Fitting an antibody Fv to a putative tick transposon protein

A surface that mixes charged groups with exposed hydrocarbon poses a double problem: a binder must cover the nonpolar patches while finding partners for the polar groups it strips of water. Such a site, largely helical, lay on a putative tick transposon protein from Ixodidae, represented here by what may be a single domain.

Target sequence: MTMFNEITKHYKLQRRVYSPPHHKLNRAQSVQWRQLQTKSYRNLALLHAMYPEIYATAQCKDCKARASLEHILWECQVLNHSNENAASTDSLRARWLAVLLSSVLDDQLWAIQRAEEAARRQDLLADT

Starting Fv: VH: EVQLVESGGGLVQPGGSLRLSCAASGFDLSDTYIHWVRQAPGKGLEWVASINSYYGYISYADSVKGRFTISADTSKNTAYLQMNSLRAEDTAVYYCARRQPIPIDYWGQGTLVTVSS VL: DIQMTQSPSSLSASVGDRVTITCRASQSIDDNLAWYQQKPGKAPKLLIYSADDLESGVPSRFSGSRSGTDFTLTISSLQPEDFATYYCQQNYSEPLTFGQGTKVEIK

Modelled complex:
């Protein structure tokens, strides 16, 4: 047992190996879960860096800041305001970090759905 | 404001059927899991079923598998619990509840189902 | 299935007392434990999530802690409105399971 349970909890959230995909996720969802944990889920900052001829800008389509994964998931007030109650950016960030450490199916599905919605608003995924 | 309102409870004979409704407001049903949790008179809480209506994931407690069906109509923002082949031990207050990461954070007021002759 | 063993099943205490309720999980659930308060005739109300995070609007006299698979809800100074039944609940894996409840009675 750690000497500082509260300190260790926060420290573990920052450095912990993330949970594997839940066994009820299908193969595509399992890939998406790992992409979220490794920050390789599709976003314009990544795609512009990798394929600038196809993705001409790294700018968020709604607010023009750099569209990193963190930006489209919880930093962009335009993208994320309509999807959650009036939670602060810090509150939404904390929820995402906790979810990415979760082994619970409900949490993993929430993350995958929110990422798909964010990517769709950036025209990186077709409408469902 | 988040609200969940259950309806459809009542008195039914053993072997009968009831359909419970859970009308959600203040959030989109497709953004969350909906759970049914029941409480027999004077007893504790028992999880019954869950649905993620966006991806179609559904789970049941062993005690209700094959008899109960959970569903959702996202156009009406309403979840349902179809209860067939009811038994006396199914007598309980049935709550619908929302789960957002991380906890179940909102509960309806419950609807009473009484199964007796 | 993860069993949640809650103790005591009931207790009586005076206003102002420190009350401690414990819940043990049959396997590791990390911090995936919530505490609920239920008053007679009412739906359960979330108090604590993730073992030690206080839900918004819940008085600060409520706190939670974890040691391994043992979880504790503490009421630092019991108030008359805290007469209720308390449940722990694991949300680590399906089927979601609750402790059997602790009824807190005011002397």
């Amino acid at each position: 047992m750690t000497m500082f349970n509260e300190i260790t909890k926060h420290y573990k959230l920052q450095r912990r190996v993330y949970s594997p995909p839940h066994h009820k996720l299908n193969r595509a969802q399992s890939v998406q879960w790992r992409q979220l944990q490794t920050k390789s889920y599709r976003n314009l900052a990544l795609l512009h860096a990798m394929y600038p001829e196809i993705y001409a800008t790294a700018q968020c389509k709604d607010c023009k800041a750099r569209a990193s994964l963190e930006h489209i998931l919880w930093e962009c007030q335009v993208l994320n305001h309509s999807n959650e109650n009036a939670a602060s950016t810090d509150s939404l960030r904390a929820r995402w970090l906790a979810v990415l450490l979760s082994s619970v199916l409900d949490d993993q599905l929430w993350a995958i759905q929110r990422a798909e919605e964010a990517a769709r608003r950036q025209d990186l995924l077709a409408d469902t | 404001e988040v609200q969940l309102v259950e309806s459809g409870g009542g008195l039914v004979q053993p072997g009968g059927s009831l359909r419970l409704s859970c009308a959600a407001s203040g959030f989109d049903l497709s953004d969350t899991y909906i759970h049914w949790v029941r409480q027999a008179p004077g007893k504790g809480l028992e999880w019954v079923a869950s649905i993620n209506s966006y991806y179609g994931y559904i789970s049941y407690a062993d005690s209700v598998k094959g008899r109960f069906t959970i569903s959702a109509d996202t156009s009406k923002n309403t979840a349902y619990l179809q209860m067939n082949s009811l038994r006396a031990e199914d007598t309980a207050v049935y709550y619908c509840a929302r789960r957002q990461p991380i906890p179940i954070d909102y509960w309806g007021q419950g609807t009473l189902v009484t199964v007796s002759s | 299935d993860i069993q949640m063993t809650q103790s005591p099943s009931s207790l009586s205490a005076s206003v102002g007392d420190r009350v401690t309720i414990t819940c043990r999980a049959s396997q590791s659930i990390d911090d995936n434990l919530a505490w609920y308060q239920q008053k007679p005739g009412k739906a359960p109300k979330l108090l604590i999530y993730s073992a030690d995070d206080l839900e918004s609007g819940v008085p600060s006299r409520f706190s939670g802690s974890r040691s391994g698979t043992d979880f504790t809800l503490t009421i630092s100074s019991l108030q008359p409105e805290d007469f209720a039944t308390y449940y722990c609940q694991q949300n680590y894996s399906e089927p979601l399971t609750f402790g059997q409840g602790t009824k807190v009675e005011i002397k």

All structures were modelled, and their effects on binding were computed rather than measured. Numbering runs sequentially along each chain, not by an antibody convention. Binder residues are marked heavy or light, and all others are the target's. Each step modified the best design so far, called the reference.

1. Light asparagine 91, which grazed Val104, was changed to glutamate. The predicted effect was to weaken binding, and the mutation was dropped. The glutamate still only grazed Val104, although light Asn32 now packed there. A charge without a partner may have been costly beside this nonpolar residue.

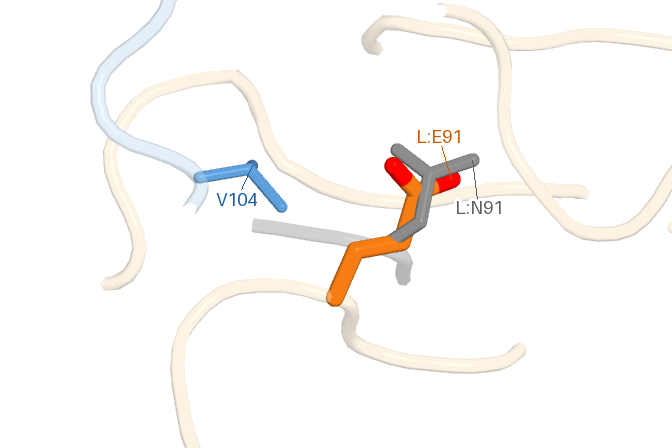
Light asparagine 91 to glutamate near Val104, with the old side chain gray, the new one orange and target residues blue. Here and below, any dashes link polar atoms that lie close in one sampled model; the text follows the consensus of the predictions, so the two can differ.

2. Heavy tyrosine 54, which packed against Gln113 and hydrogen-bonded to Arg120, was changed to histidine. The variant's computed binding was judged better, and it became the reference. Histidine kept the packing but lost the hydrogen bond, so the contacts did not explain the gain.

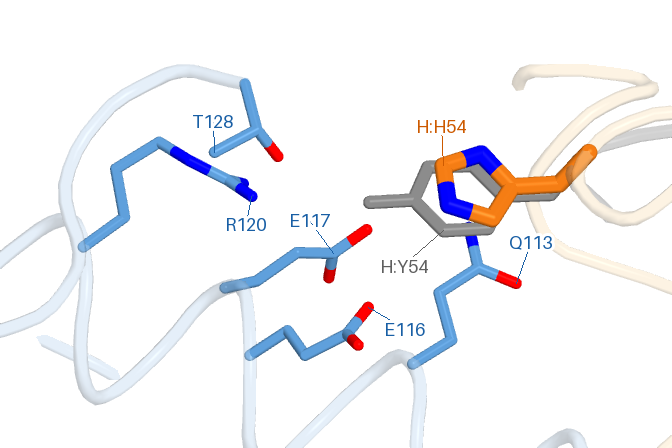
Heavy tyrosine 54 to histidine, with Gln113, Glu116, Glu117 and Arg120.

3. The heavy chain received aspartate 31 to serine, threonine 32 to phenylalanine and tyrosine 55 to phenylalanine. The aspartate had hydrogen-bonded to Gln113 and Arg114 but lay near Glu84 and Glu117. The threonine had no steady contact, and the tyrosine had packed on Leu109 and Gln113, hydrogen-bonding to Gln113 and Glu116. The mutations were expected to strengthen the complex, and all were kept. Heavy Ser31 retained the backbone bond to Arg114, heavy Phe32 packed on Glu84, and heavy Phe55 gave up its hydrogen bonds but reached Ile112. Reduced repulsion and broader packing probably helped, though their shares could not be separated.

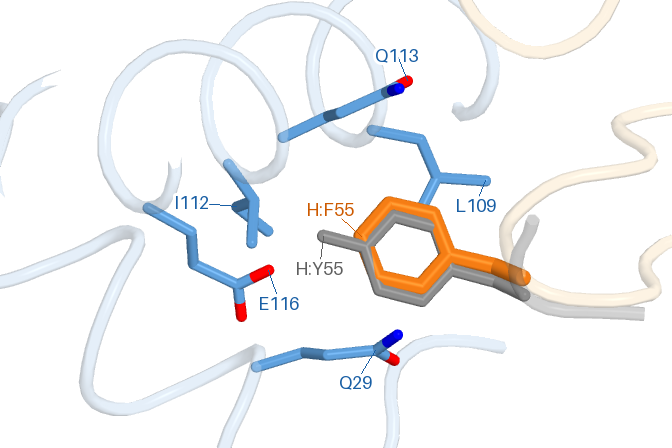
Heavy tyrosine 55 to phenylalanine, with Leu109, Ile112, Gln113 and Glu116.

4. The heavy mutations were phenylalanine 27 to arginine, phenylalanine 55 to arginine and proline 101 to leucine. The original residues had, respectively, brushed Asn83, covered Leu109, Ile112 and Gln113, and rested on Val99 and Trp110. Predicted affinity fell sharply, and the reference stood. No reliable pose emerged. Placing a charge on the nonpolar patch or losing proline's rigidity could have been responsible.

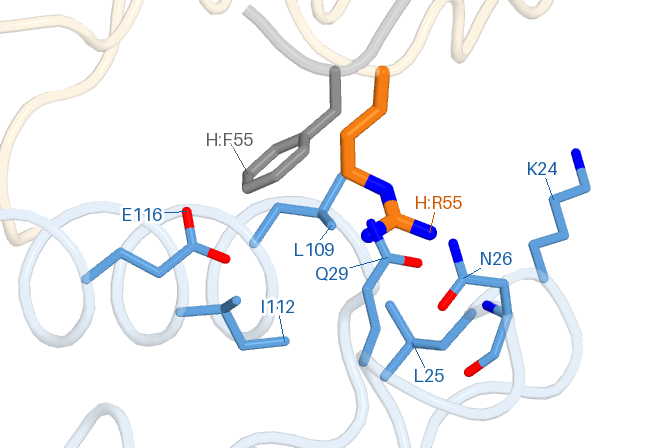
Heavy phenylalanine 55 to arginine, laid onto the reference pose near Leu109, Ile112 and Glu116.

5. Heavy tyrosine 33 to phenylalanine was combined with heavy histidine 54 to tyrosine. The former residue had packed on Asp106 and Leu109, the latter on Gln113. With both installed, the Fv was predicted to be a superior binder and became the reference. Heavy Phe33 kept its packing, while heavy Tyr54 hydrogen-bonded to Glu116 and Arg120. Since histidine had been preferred in step 2, either removing the hydroxyl at heavy 33 supplied the gain or tyrosine suited the altered surroundings better.

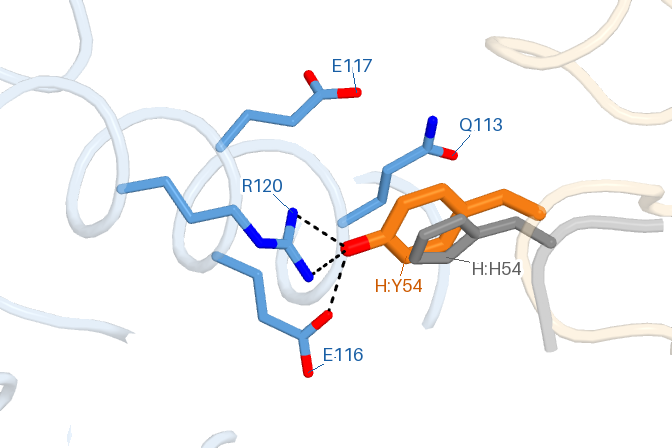
Heavy histidine 54 to tyrosine, with Gln113, Glu116 and Arg120.

6. Heavy glutamine 100, which hydrogen-bonded to the Glu84 backbone and packed on Arg95, was changed to glycine. The predicted effect was weaker binding, so glutamine stayed. Glycine made no steady contact, and heavy Asp28, Ser31 and Phe32 lost their hold on Asn83. The long, polar side chain apparently braced the neighboring loop as well.

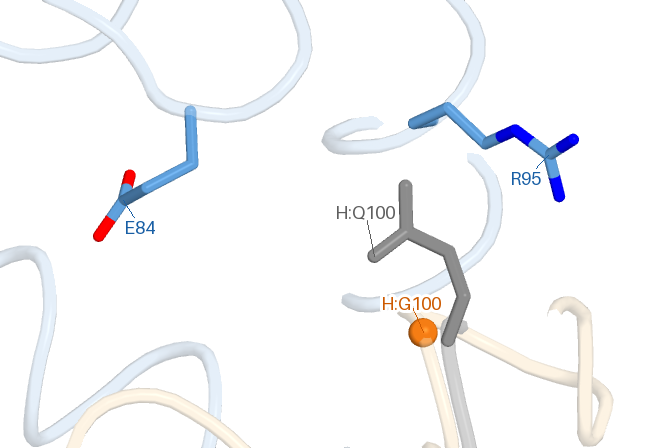
Heavy glutamine 100 to glycine, with Glu84 and Arg95.

7. This step combined heavy phenylalanine 27 to leucine, heavy serine 30 to arginine and light aspartate 53 to asparagine. The phenylalanine had skimmed Asn83 and Asn85, the serine's backbone had bonded to Gln113, and the aspartate had formed a salt bridge with Lys9. The mutations weakened modelled binding and were discarded. The backbone bond survived and leucine brushed Glu84, but the salt bridge and the neighboring residues' Asn83 contacts disappeared. Either loss might have mattered.

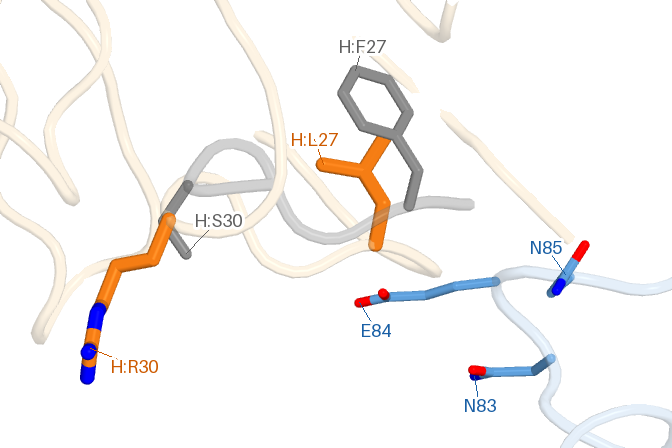
Heavy serine 30 to arginine and phenylalanine 27 to leucine, with Asn83, Glu84 and Asn85.

8. Heavy glutamine 100 to glycine was joined by light aspartate 30 to glycine and light tyrosine 92 to glutamate. The glutamine had engaged Glu84 and Arg95; the aspartate had only grazed Arg16 and Ser103, and the tyrosine Ser103 and Val104. Computed binding was judged worse, and the reference remained. Neither glycine made steady contact, the glutamate merely brushed Val104, and hydrogen bonds to Asn83 were again lost. Step 6 suggested that losing the glutamine was explanation enough.

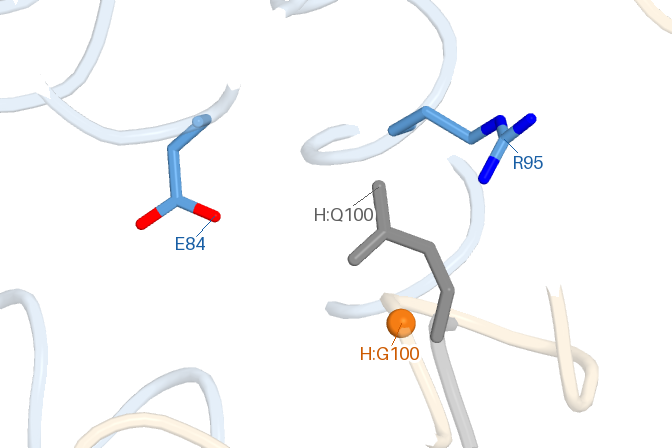
Heavy glutamine 100 to glycine, shown beside Glu84 and Arg95.

9. The mutations were heavy isoleucine 102 to leucine, light aspartate 53 to threonine and light leucine 96 to arginine. The isoleucine had packed on Ala98 and Val99, the aspartate had paired with Lys9, and the leucine had lacked steady contact. The complex was expected to be about as strong as before, so the reference was retained. Heavy Leu102 kept the packing and added Asp107. Light Arg96 formed a salt bridge with Asp106, perhaps offsetting the one lost at Lys9.

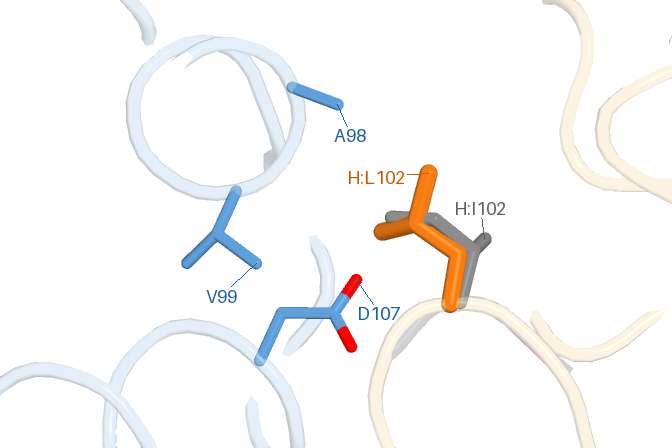
Heavy isoleucine 102 to leucine, with Ala98, Val99 and Asp107.

10. Heavy phenylalanine 33 to glutamate accompanied heavy arginine 99 to tyrosine and light aspartate 30 to glutamate. The phenylalanine had covered Asp106 and Leu109, the arginine had formed salt bridges with Asp106 and Asp107, and the aspartate had skimmed Arg16 and Ser103. Predicted affinity fell steeply, and the variant was set aside. It could not be placed with confidence, plausibly because an acidic patch had lost its counter-charge and gained an acidic neighbor.

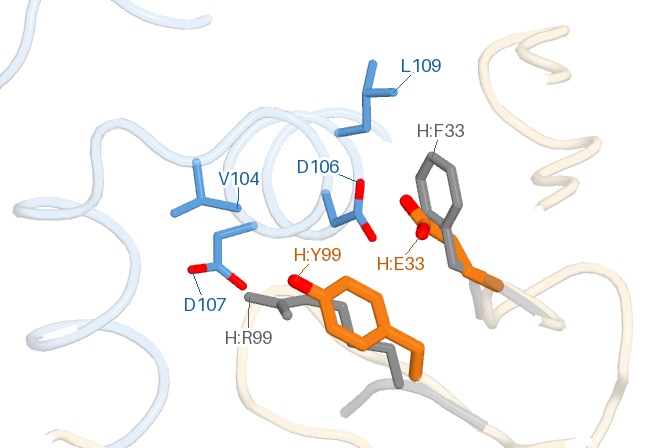
Heavy phenylalanine 33 to glutamate and arginine 99 to tyrosine, laid onto the reference pose near Asp106, Asp107 and Leu109.

11. The heavy chain received phenylalanine 27 to tryptophan, arginine 98 to lysine and isoleucine 102 to glycine. These residues had, respectively, grazed Asn83 and Asn85, hydrogen-bonded to Asn85, and packed on Ala98 and Val99. The resulting Fv was predicted to be an inferior binder and was not kept. Tryptophan only brushed Asn83, and lysine made no steady contact. Glycine's new backbone bond to Asp107 apparently could not repay the lost packing and hydrogen bonds.

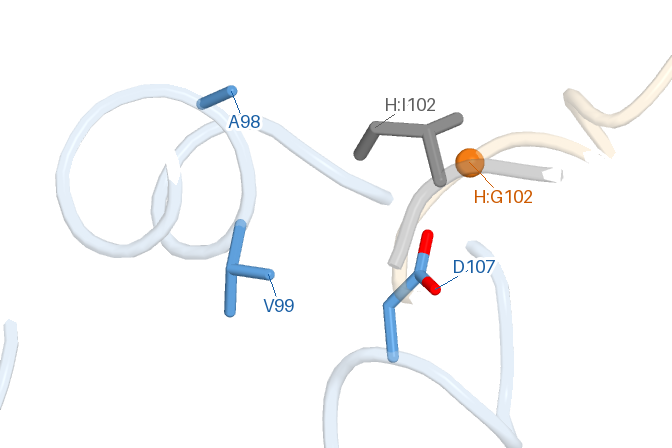
Heavy isoleucine 102 to glycine, with Ala98, Val99 and Asp107.

12. The heavy mutations were aspartate 28 to threonine, glutamine 100 to glutamate and proline 101 to glutamine. The aspartate's backbone had bonded to Asn83, the glutamine had engaged Glu84 and Arg95, and the proline had nestled against Arg95, Val99 and Trp110. The computed effect was much weaker binding, and the reference stood. No dependable pose was found. Glutamate cannot ordinarily donate a hydrogen bond as glutamine does, and a flexible polar residue may have suited the proline's niche poorly.

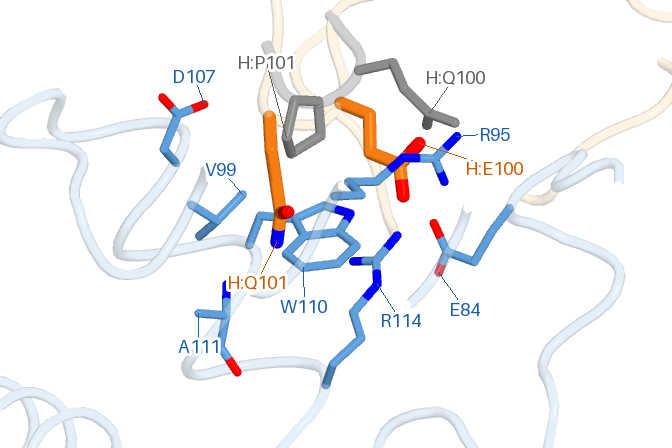
Heavy proline 101 to glutamine and glutamine 100 to glutamate, laid onto the reference pose near Glu84, Arg95, Val99 and Trp110.

13. Heavy serine 31 to aspartate was combined with heavy tyrosine 57 to aspartate and light aspartate 53 to asparagine. The serine had bonded to Asn83 and Arg114, the tyrosine had bonded to Lys24 and packed on Lys24 and Leu105, and the aspartate had paired with Lys9. The mutations greatly weakened predicted binding and were dropped. Heavy Asp31 bonded to Gln113 but lay near Glu117, heavy Asp57 scarcely reached Leu105 and Leu109, and the Lys9 bridge vanished. Repulsion and lost contacts probably compounded each other.

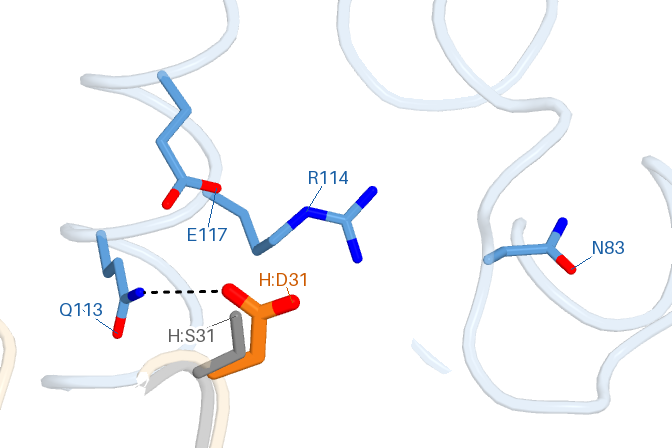
Heavy serine 31 to aspartate, with Asn83, Gln113, Arg114 and Glu117.

14. This step combined heavy isoleucine 102 to leucine, heavy proline 103 to alanine and light asparagine 91 to glutamate. The isoleucine had packed on Ala98 and Val99, the proline had no steady contact, and the asparagine had grazed Val104. Computed binding was judged better, and the variant became the reference. Leucine only skimmed Ala98, Ser102 and Asp107, and alanine made no steady contact. Glutamate still grazed Val104, where light Asn32 packed as in the unfavorable step 1. The contacts left the gain unexplained, though a change in loop shape was possible.

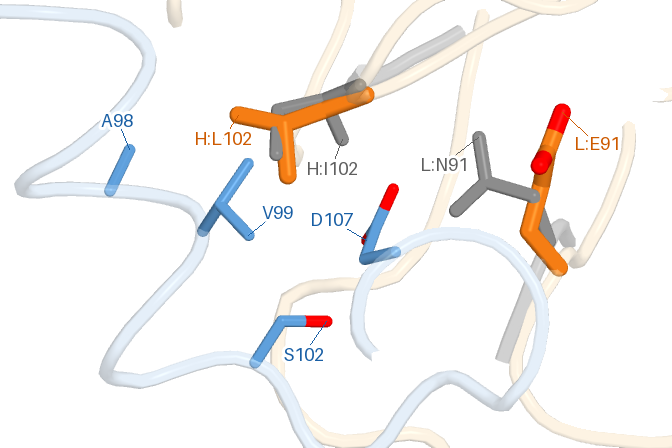
Heavy isoleucine 102 to leucine and light asparagine 91 to glutamate, with Ala98, Val99, Ser102 and Asp107.

The design from step 14 was the best overall, with a confidently modelled interface and predicted binding far better than the start. It carried heavy Ser31, Phe32, Phe33, Phe55, Leu102 and Ala103 and light Glu91, with heavy Tyr54 restored.

Final Fv: VH: EVQLVESGGGLVQPGGSLRLSCAASGFDLSSFFIHWVRQAPGKGLEWVASINSYFGYISYADSVKGRFTISADTSKNTAYLQMNSLRAEDTAVYYCARRQPLAIDYWGQGTLVTVSS VL: DIQMTQSPSSLSASVGDRVTITCRASQSIDDNLAWYQQKPGKAPKLLIYSADDLESGVPSRFSGSRSGTDFTLTISSLQPEDFATYYCQQEYSEPLTFGQGTKVEIK

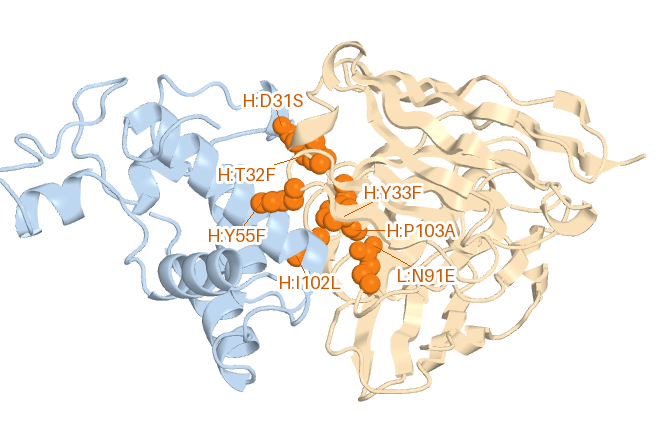
The final complex, with the target pale blue, the binder pale orange and side chains differing from the start as orange spheres.

The predictions favored aromatic rings at heavy 33, 55 and 57 over Leu105, Leu109 and Ile112, proline at heavy 101 against Val99 and Trp110, and an aliphatic side chain at heavy 102. Around this core they favored glutamine at heavy 100 for Glu84 and Arg95, a small neutral residue at heavy 31 near Asn83, and arginines at heavy 98 and 99 for Asn85 and Asp107. Heavy 54 accepted histidine or tyrosine against Gln113, while acidic light 31, 53 and 94 paired with Lys12, Lys9 and Lys24. Most of these preferences were inferred from contacts and grouped mutations, the glutamine being supported by a mutation tested alone. The predictions argued against charges on the nonpolar patches, acids beside Asp106 or Glu117, glycine at heavy 100 or 102, and disturbing heavy Pro101 or the contacts with Asn83.